The target is the flagellar FliJ protein from Fusibacter: MRLDQEEKLKNDLARRVQKRQAILDKMERLKEDLETYSGWVQEGLINGRRMDYREIDQGKKYYRKHIQDLKHALRQAEAEIEHAKAILIEAMKERKVMEKLKENDFQNYIEAFNIADAKVIEEIVNYKNNKKDGDE

The starting binder is a nanobody, numbered sequentially along its chain: EVQLVESGGGLVQPGGSLRLSCAASDYTFSTYSLGWYRQAPGKGREFVAAIMRGGVTLYADSVKGRFTISRDNSKNTVYLQMNSLRAEDTAVYYCAAYRTAGGPKFYWGQGTQVTVSS

Modelled complex:
């Protein structure tokens, strides 16, 4: 497994994490906007003037619907992150098998695959990538 | 703290139109919801209209269909287009800015006079 494939998968994961963050930012902005909308409604009612309750209800429903749609999109984005992580972990596992084969000659090819399966759990890929020049 | 300056008030005949403007001096204008209140002599401030930073509007029942609030973030300005004006619309009109960051707080301009008279 080539190292450049691993970098492509890391970049894909990063893009999906950024997508999740954008959804969270939009949700926060809409929650703040609903709060400010409610503040204006409260001020209008306190001043003793008739307010169109149908318009108020439609405005609140607008915010609640869009927040709910973003909650659904958030769950989708989180599932895509977990899937992308799983793919990256398998690529790291395959790279470690190939590195072992270079070290031990190819005579023990199958045995090296069995050894590599036990080491996929480690988080060392992030630290090793961060120590190399230009790796971040 | 945002500073607000209203303009566009004046004397107009019943049925006429005016456009009020409110300029903000604060580059964070786009983070505020904005609105208009009015106050006739001897009365408290009365809500007229508001516009959220995402464009959602809210109107008092007495002005719905006649008044339109809008905003232009590139000019740091909120507008109130007033059509079909009536004598009862005579008041000092105040621009207001509101957001909840750092605690809910309204900021007010100094007002502009609108007089609807024959």
């Amino acid at each position: 497994m080539r190292l450049d494939q691993e970098e492509k998968l890391k970049n894909d994961l990063a893009r999906r994490v950024q997508k999740r963050q954008a959804i969270l930012d939009k949700m926060e902005r809409l929650k703040e906007d609903l709060e400010t909308y409610s503040g204006w409604v409260q001020e209008g009612l306190i001043n003793g003037r008739r307010m169109d309750y149908r318009e108020i209800d439609q405005g609140k429903k607008y915010y609640r619907k869009h927040i709910q749609d973003l909650k659904h999109a958030l769950r989708q984005a989180e599932a895509e992150i977990e899937h992308a992580k799983a793919i990256l972990i398998e690529a790291m596992k395959e790279r470690k098998v190939m590195e072992k084969l270079k070290e031990n000659d190819f005579q023990n090819y199958i045995e090296a695959f069995n050894i590599a399966d036990a080491k996929v759990i480690e988080e060392i890929v992030n630290y090793k990538n961060n120590k190399k020049d230009g790796d971040e | 703290e945002v500073q607000l300056v209203e303009s566009g008030g004046g004397l107009v005949q019943p049925g006429g139109s005016l456009r009020l403007s409110c300029a903000a001096s604060d580059y964070t204008f786009s983070t505020y919801s904005l609105g208009w209140y009015r106050q006739a002599p001897g009365k408290g401030r009365e809500f007229v209209a508001a516009i959220m930073r995402g464009g959602v509007t809210l109107y008092a029942d007495s002005v719905k269909g006649r008044f339109t609030i809008s905003r232009d973030n590139s000019k740091n300005t909120v507008y109130l287009q007033m059509n079909s004006l009536r004598a009862e619309d005579t008041a000092v009109y105040y621009c207001a800015a509101y957001r909840t960051a750092g605690g809910p707080k309204f900021y007010w301009g100094q007002g502009t006079q609108v007089t609807v008279s024959s």

All structures and outcomes described here are computed predictions that no measurement has verified.

## Step 1: M52N

How does swapping M to N at position 52 affect the binder? It probably falls far below the starting design, our first baseline. In CDR2, M52 rests against the target's T36, Y37 and W40. With N, no reliable binding arrangement emerges, perhaps because a short polar side chain covers these aromatic rings poorly.

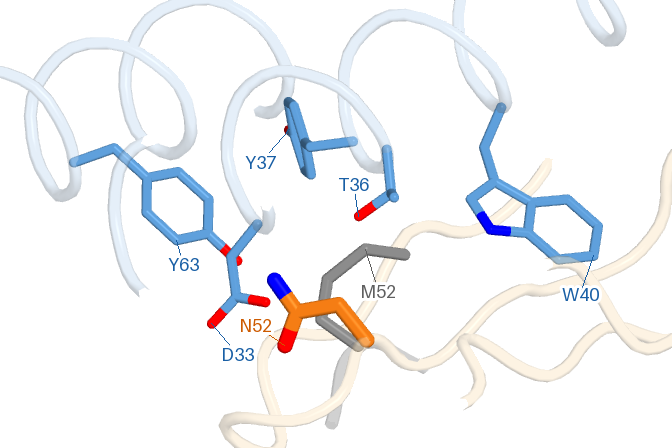
M52N overlaid on the baseline pose near target T36, Y37 and W40, with the old side chain gray, the new one orange and target residues blue. Dashes in these pictures mark polar contacts in a single prediction; the text counts only contacts that most of the models share.

## Step 2: V56P

What does V to P at position 56 do to the interaction? Predicted binding is greatly diminished. This CDR2 valine nestles against target Y37, Y62 and Y63. Proline may distort the loop, and the binder's placement becomes uncertain.

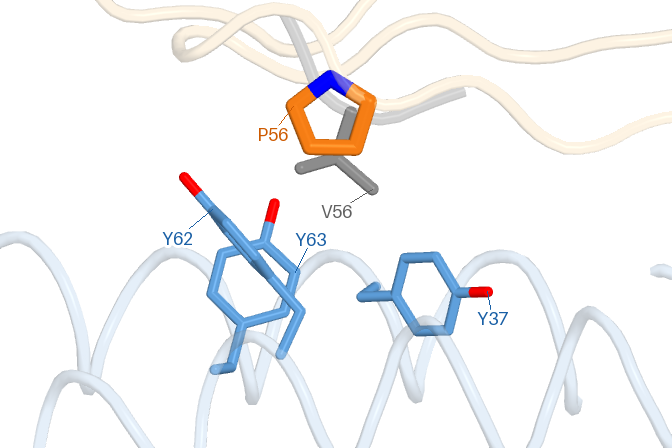
V56P beside target Y37, Y62 and Y63.

## Step 3: A50G

Does A to G at position 50 help or hurt? It likely hurts. The alanine's methyl group in CDR2 touches target W40. Glycine removes that small nonpolar support, which may explain why the variant has no dependable fit.

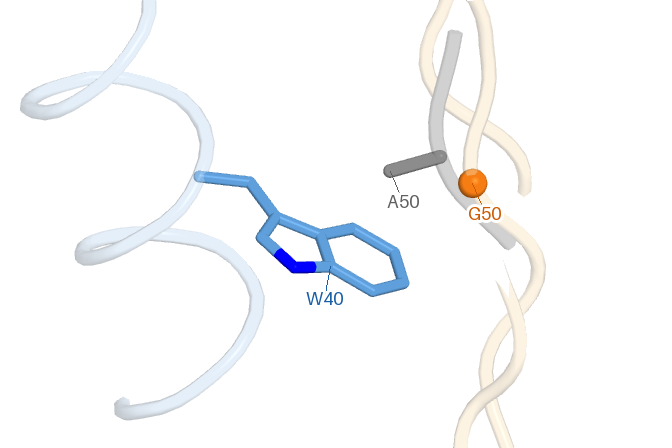
A50G beside target W40.

## Step 4: S33M

How does S to M at position 33 compare with the baseline? It probably does much worse. In CDR1, S33 lies against target W40 and hydrogen-bonds to it. Methionine may be too bulky here, and no clear binding mode remains.

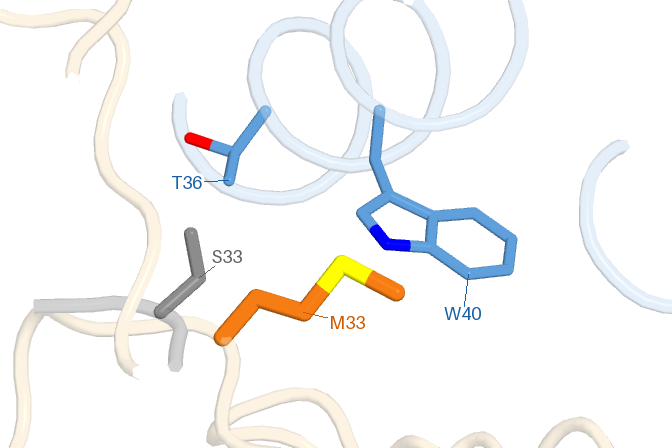
S33M near target T36 and W40.

## Step 5: S33D, G35E, F106Y

How do S to D at position 33, G to E at 35 and F to Y at 106 alter the interaction? It is predicted to weaken sharply. Binder S33 and F106 contact target W40, G35 grazes it, and F106 also meets target E43. The variant cannot be placed reliably. Acids beside a tryptophan ring may be costly, but no swap is tested alone.

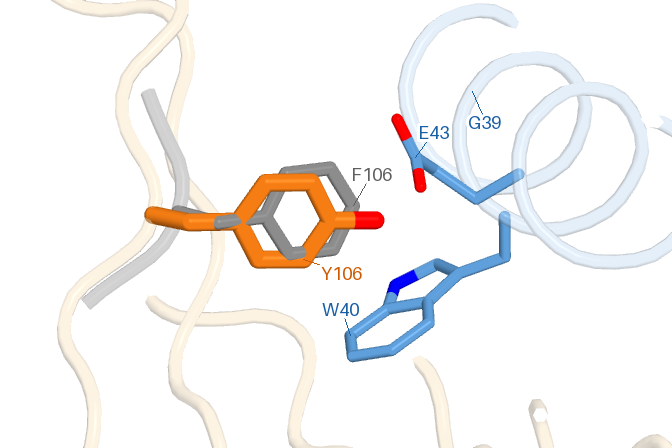
F106Y overlaid on the baseline pose near target G39, W40 and E43.

## Step 6: Y98L

Is Y to L at position 98 a gain or a loss? A loss is expected. This CDR3 tyrosine spreads over target T36, G39 and W40. Leucine leaves the complex ill-defined, possibly because it lacks a broad, flat ring.

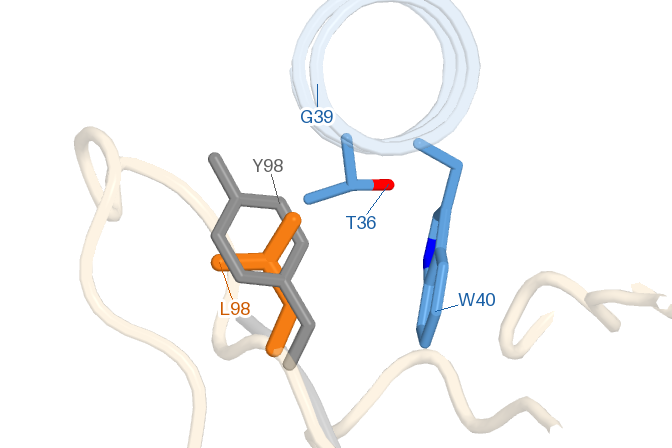
Y98L beside target T36, G39 and W40.

## Step 7: T100S

How does the binder fare with T to S at position 100? It probably outperforms the baseline, and the swap is kept. In CDR3, threonine leans on target E35, whereas serine hydrogen-bonds to target T36. Losing a methyl group may free the residue to make that bond. Elsewhere, binder R53 gains contact with target R29, and binder K43 no longer sits near the similarly charged target R49, though binder Y98 loses target G39.

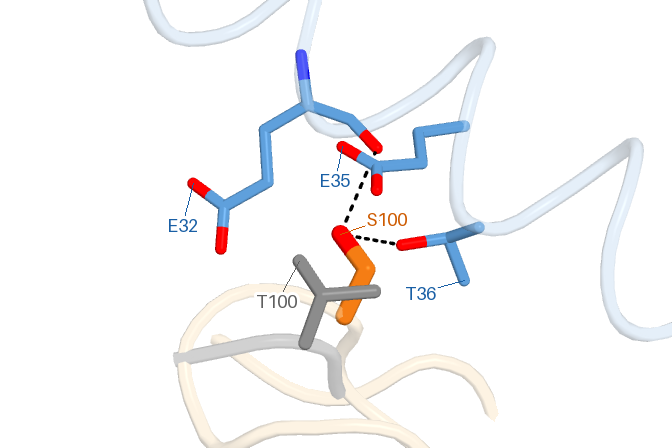
T100S near target E32, E35 and T36.

## Step 8: S33N

What happens to binding with S to N at position 33? It is predicted to drop far below the new baseline. Serine's hydrogen bond to target W40 gives way to an unresolved interface. Asparagine can also form hydrogen bonds, so its extra size is a plausible cause.

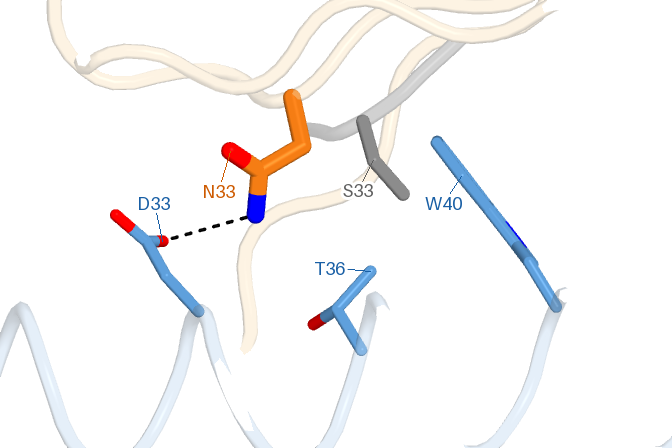
S33N near target D33, T36 and W40.

## Step 9: S33T, M52L, R53L

Do S to T at position 33, M to L at 52 and R to L at 53 help or hurt? They likely hurt badly, leaving no trustworthy fit. Binder S33 and M52 both meet target W40, while R53 forms salt bridges with target E32 and D33. Leucine cannot replace that charge, though any of the swaps could contribute.

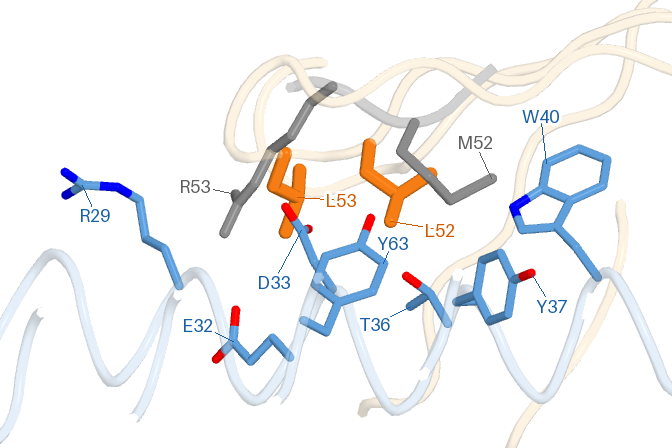
M52L and R53L near target E32, D33, Y37 and W40.

## Step 10: G35S, L58M, Y98R

How do G to S at position 35, L to M at 58 and Y to R at 98 measure up? They probably fall far short of the baseline. All the original residues border target W40, and binder L58 also reaches target Y37, V41 and M51. The variant has no settled position. Crowding or charge near the tryptophan could be responsible.

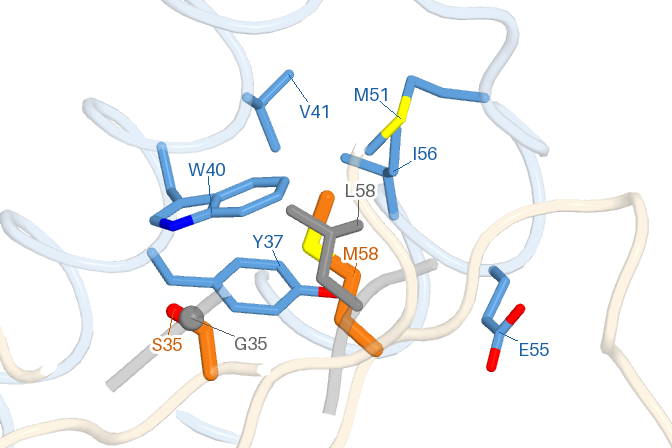
L58M and G35S near target Y37, W40, V41 and M51.

## Step 11: L34W, L58I, Y59R

How does the interaction respond to L to W at position 34, L to I at 58 and Y to R at 59? Modelled binding is much weaker. Binder residue 34 still only brushes target W40. The new R59 gains a salt bridge to target E55, but binder K64 loses its own. I58 keeps target Y37 while losing W40, V41 and M51, suggesting that the new charge pair cannot repay the lost nonpolar contact.

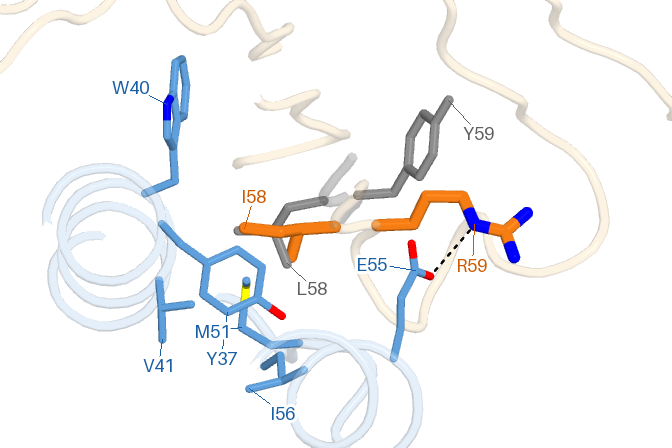
L58I and Y59R near target Y37, W40, M51 and E55.

## Step 12: R53G

Is R to G at position 53 useful or harmful? It is likely very harmful. This CDR2 arginine pairs with target E32 and D33 and hydrogen-bonds to the backbone of target R29. Removing it with nothing in exchange seems to cost an anchor, and no convincing complex forms.

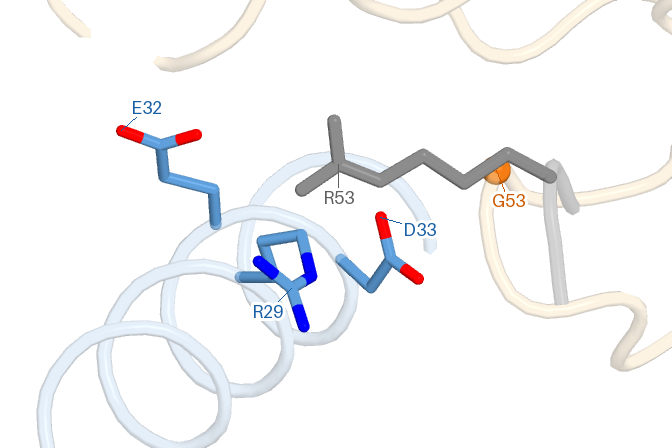
R53G beside target R29, E32 and D33.

## Step 13: L34D, L58A, Y98F

Where do L to D at position 34, L to A at 58 and Y to F at 98 leave the binder? Probably far behind the baseline, and without a reliable placement. Alanine has little of L58's reach toward target W40, V41 and M51. Binder L34 hardly meets the target, so aspartate there may instead disturb the nanobody's fold. The individual effects cannot be separated.

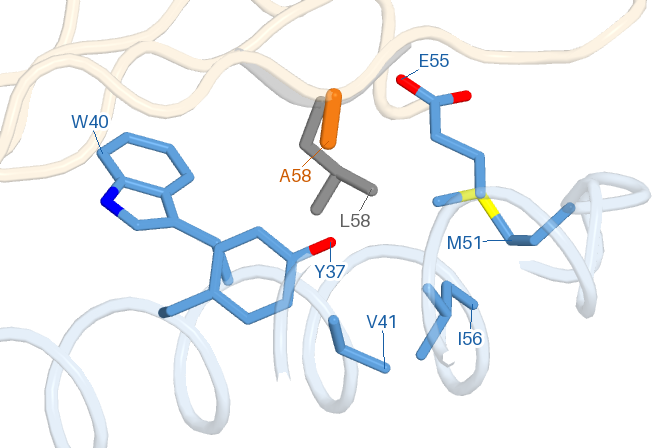
L58A overlaid on the baseline pose near target Y37, W40, V41 and M51.

## Step 14: S33G, R53G, G54H

What do S to G at position 33, R to G at 53 and G to H at 54 do to the interaction? It is predicted to strengthen, and all these swaps join S100 in the baseline. Binder G54 has no lasting contact, but H54 lies against target R29, L30 and D33 and hydrogen-bonds to that aspartate, as does the backbone of binder G53. Binder G33 only skims target T36 and W40. Since R53G alone does so poorly, its companions appear to compensate, plausibly through histidine replacing arginine as the anchor.

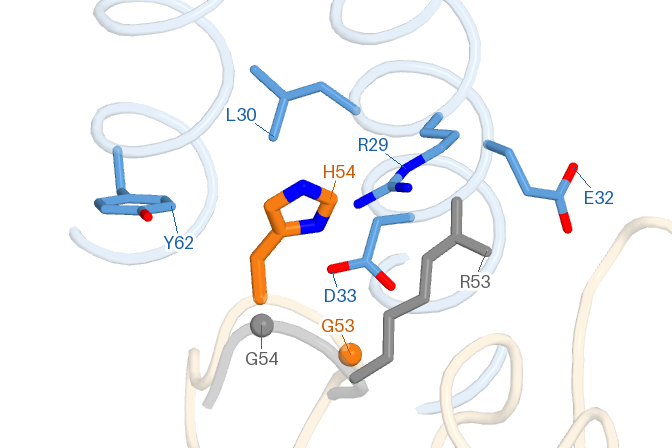
R53G and G54H near target R29, L30, D33 and Y62.

## Step 15: L58M

Does L to M at position 58 help or hurt by itself? It likely helps, and is carried forward. In this baseline, leucine touches target W40, V41 and M51, while methionine touches target Y37 and W40. Its flexible chain may suit those rings better. The binder's own Y37 also gains a hydrogen bond to target E43, while binder D61 loses its backbone bond to target R50. The same swap appears in step 10, so a poor combination need not condemn each member.

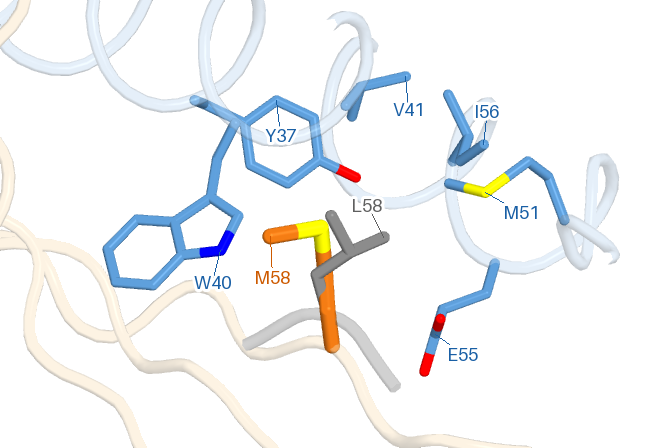
L58M beside target Y37, W40, V41 and M51.

## Step 16: M52Y, Y59H, S100Q

How do M to Y at position 52, Y to H at 59 and S to Q at 100 compare with the baseline? They probably underperform it by a wide margin. Binder Y52 retains target T36, Y37 and W40, and H59 adds a hydrogen bond to target E55. Binder Q100 keeps its backbone bond to target T36 but no longer rests against it, and binder H54 loses target R29. These modest shifts do not explain so large a drop.

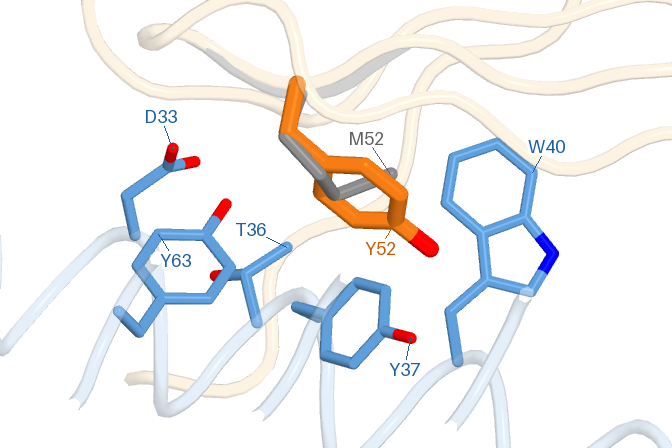
M52Y beside target T36, Y37 and W40.

## Step 17: V56W

How does V to W at position 56 change binding? It is expected to weaken. Tryptophan keeps valine's contacts with target Y37, Y62 and Y63 and adds Q58 and G59, but binder H54 no longer rests on target Y62. The larger ring may gain its contacts at a neighbor's expense.

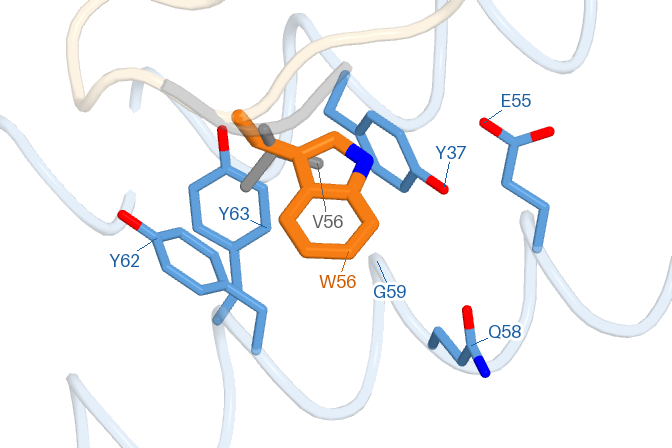
V56W near target Y37, Q58, G59, Y62 and Y63.

## Step 18: G35R

Is G to R at position 35 a benefit or a setback? It is likely a severe setback. The glycine just grazes target W40, and with arginine the binder finds no clear seat. There may be no room for a long, charged side chain.

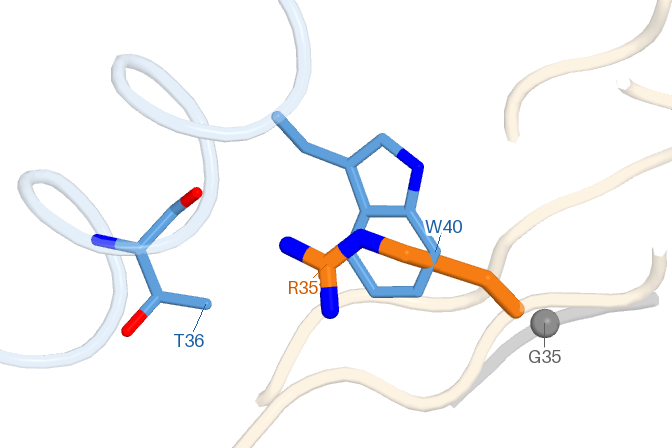
G35R overlaid on the baseline pose near target T36 and W40.

## The resulting design

Which design comes out best? The one from step 15, carrying S33G, R53G, G54H, L58M and T100S, is predicted to bind far better than the start, with a well-defined interface: EVQLVESGGGLVQPGGSLRLSCAASDYTFSTYGLGWYRQAPGKGREFVAAIMGHGVTMYADSVKGRFTISRDNSKNTVYLQMNSLRAEDTAVYYCAAYRSAGGPKFYWGQGTQVTVSS

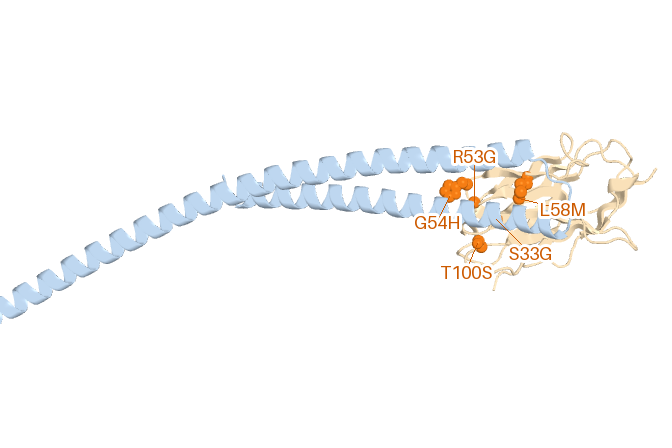
The final complex, with the target pale blue, the binder pale orange and side chains that differ from the start as orange spheres.

What does this target want from a binder? The predictions favor a snug, largely nonpolar cradle around target W40, built from binder Y37, F47, A50, M52, M58, Y98 and F106, with a compact V56 against the target's tyrosines. Toward the edge, they favor hydrogen bonds from binder G53 and H54 to target D33, and from a small S100 to target T36.

They also favor keeping binder positions 33 and 35 tiny, with glycine or serine at 33 and glycine at 35. They argue against bulk or charge there, glycine at 50, asparagine at 52, proline or tryptophan at 56, leucine at 98, and removing R53 without another way to hold target D33.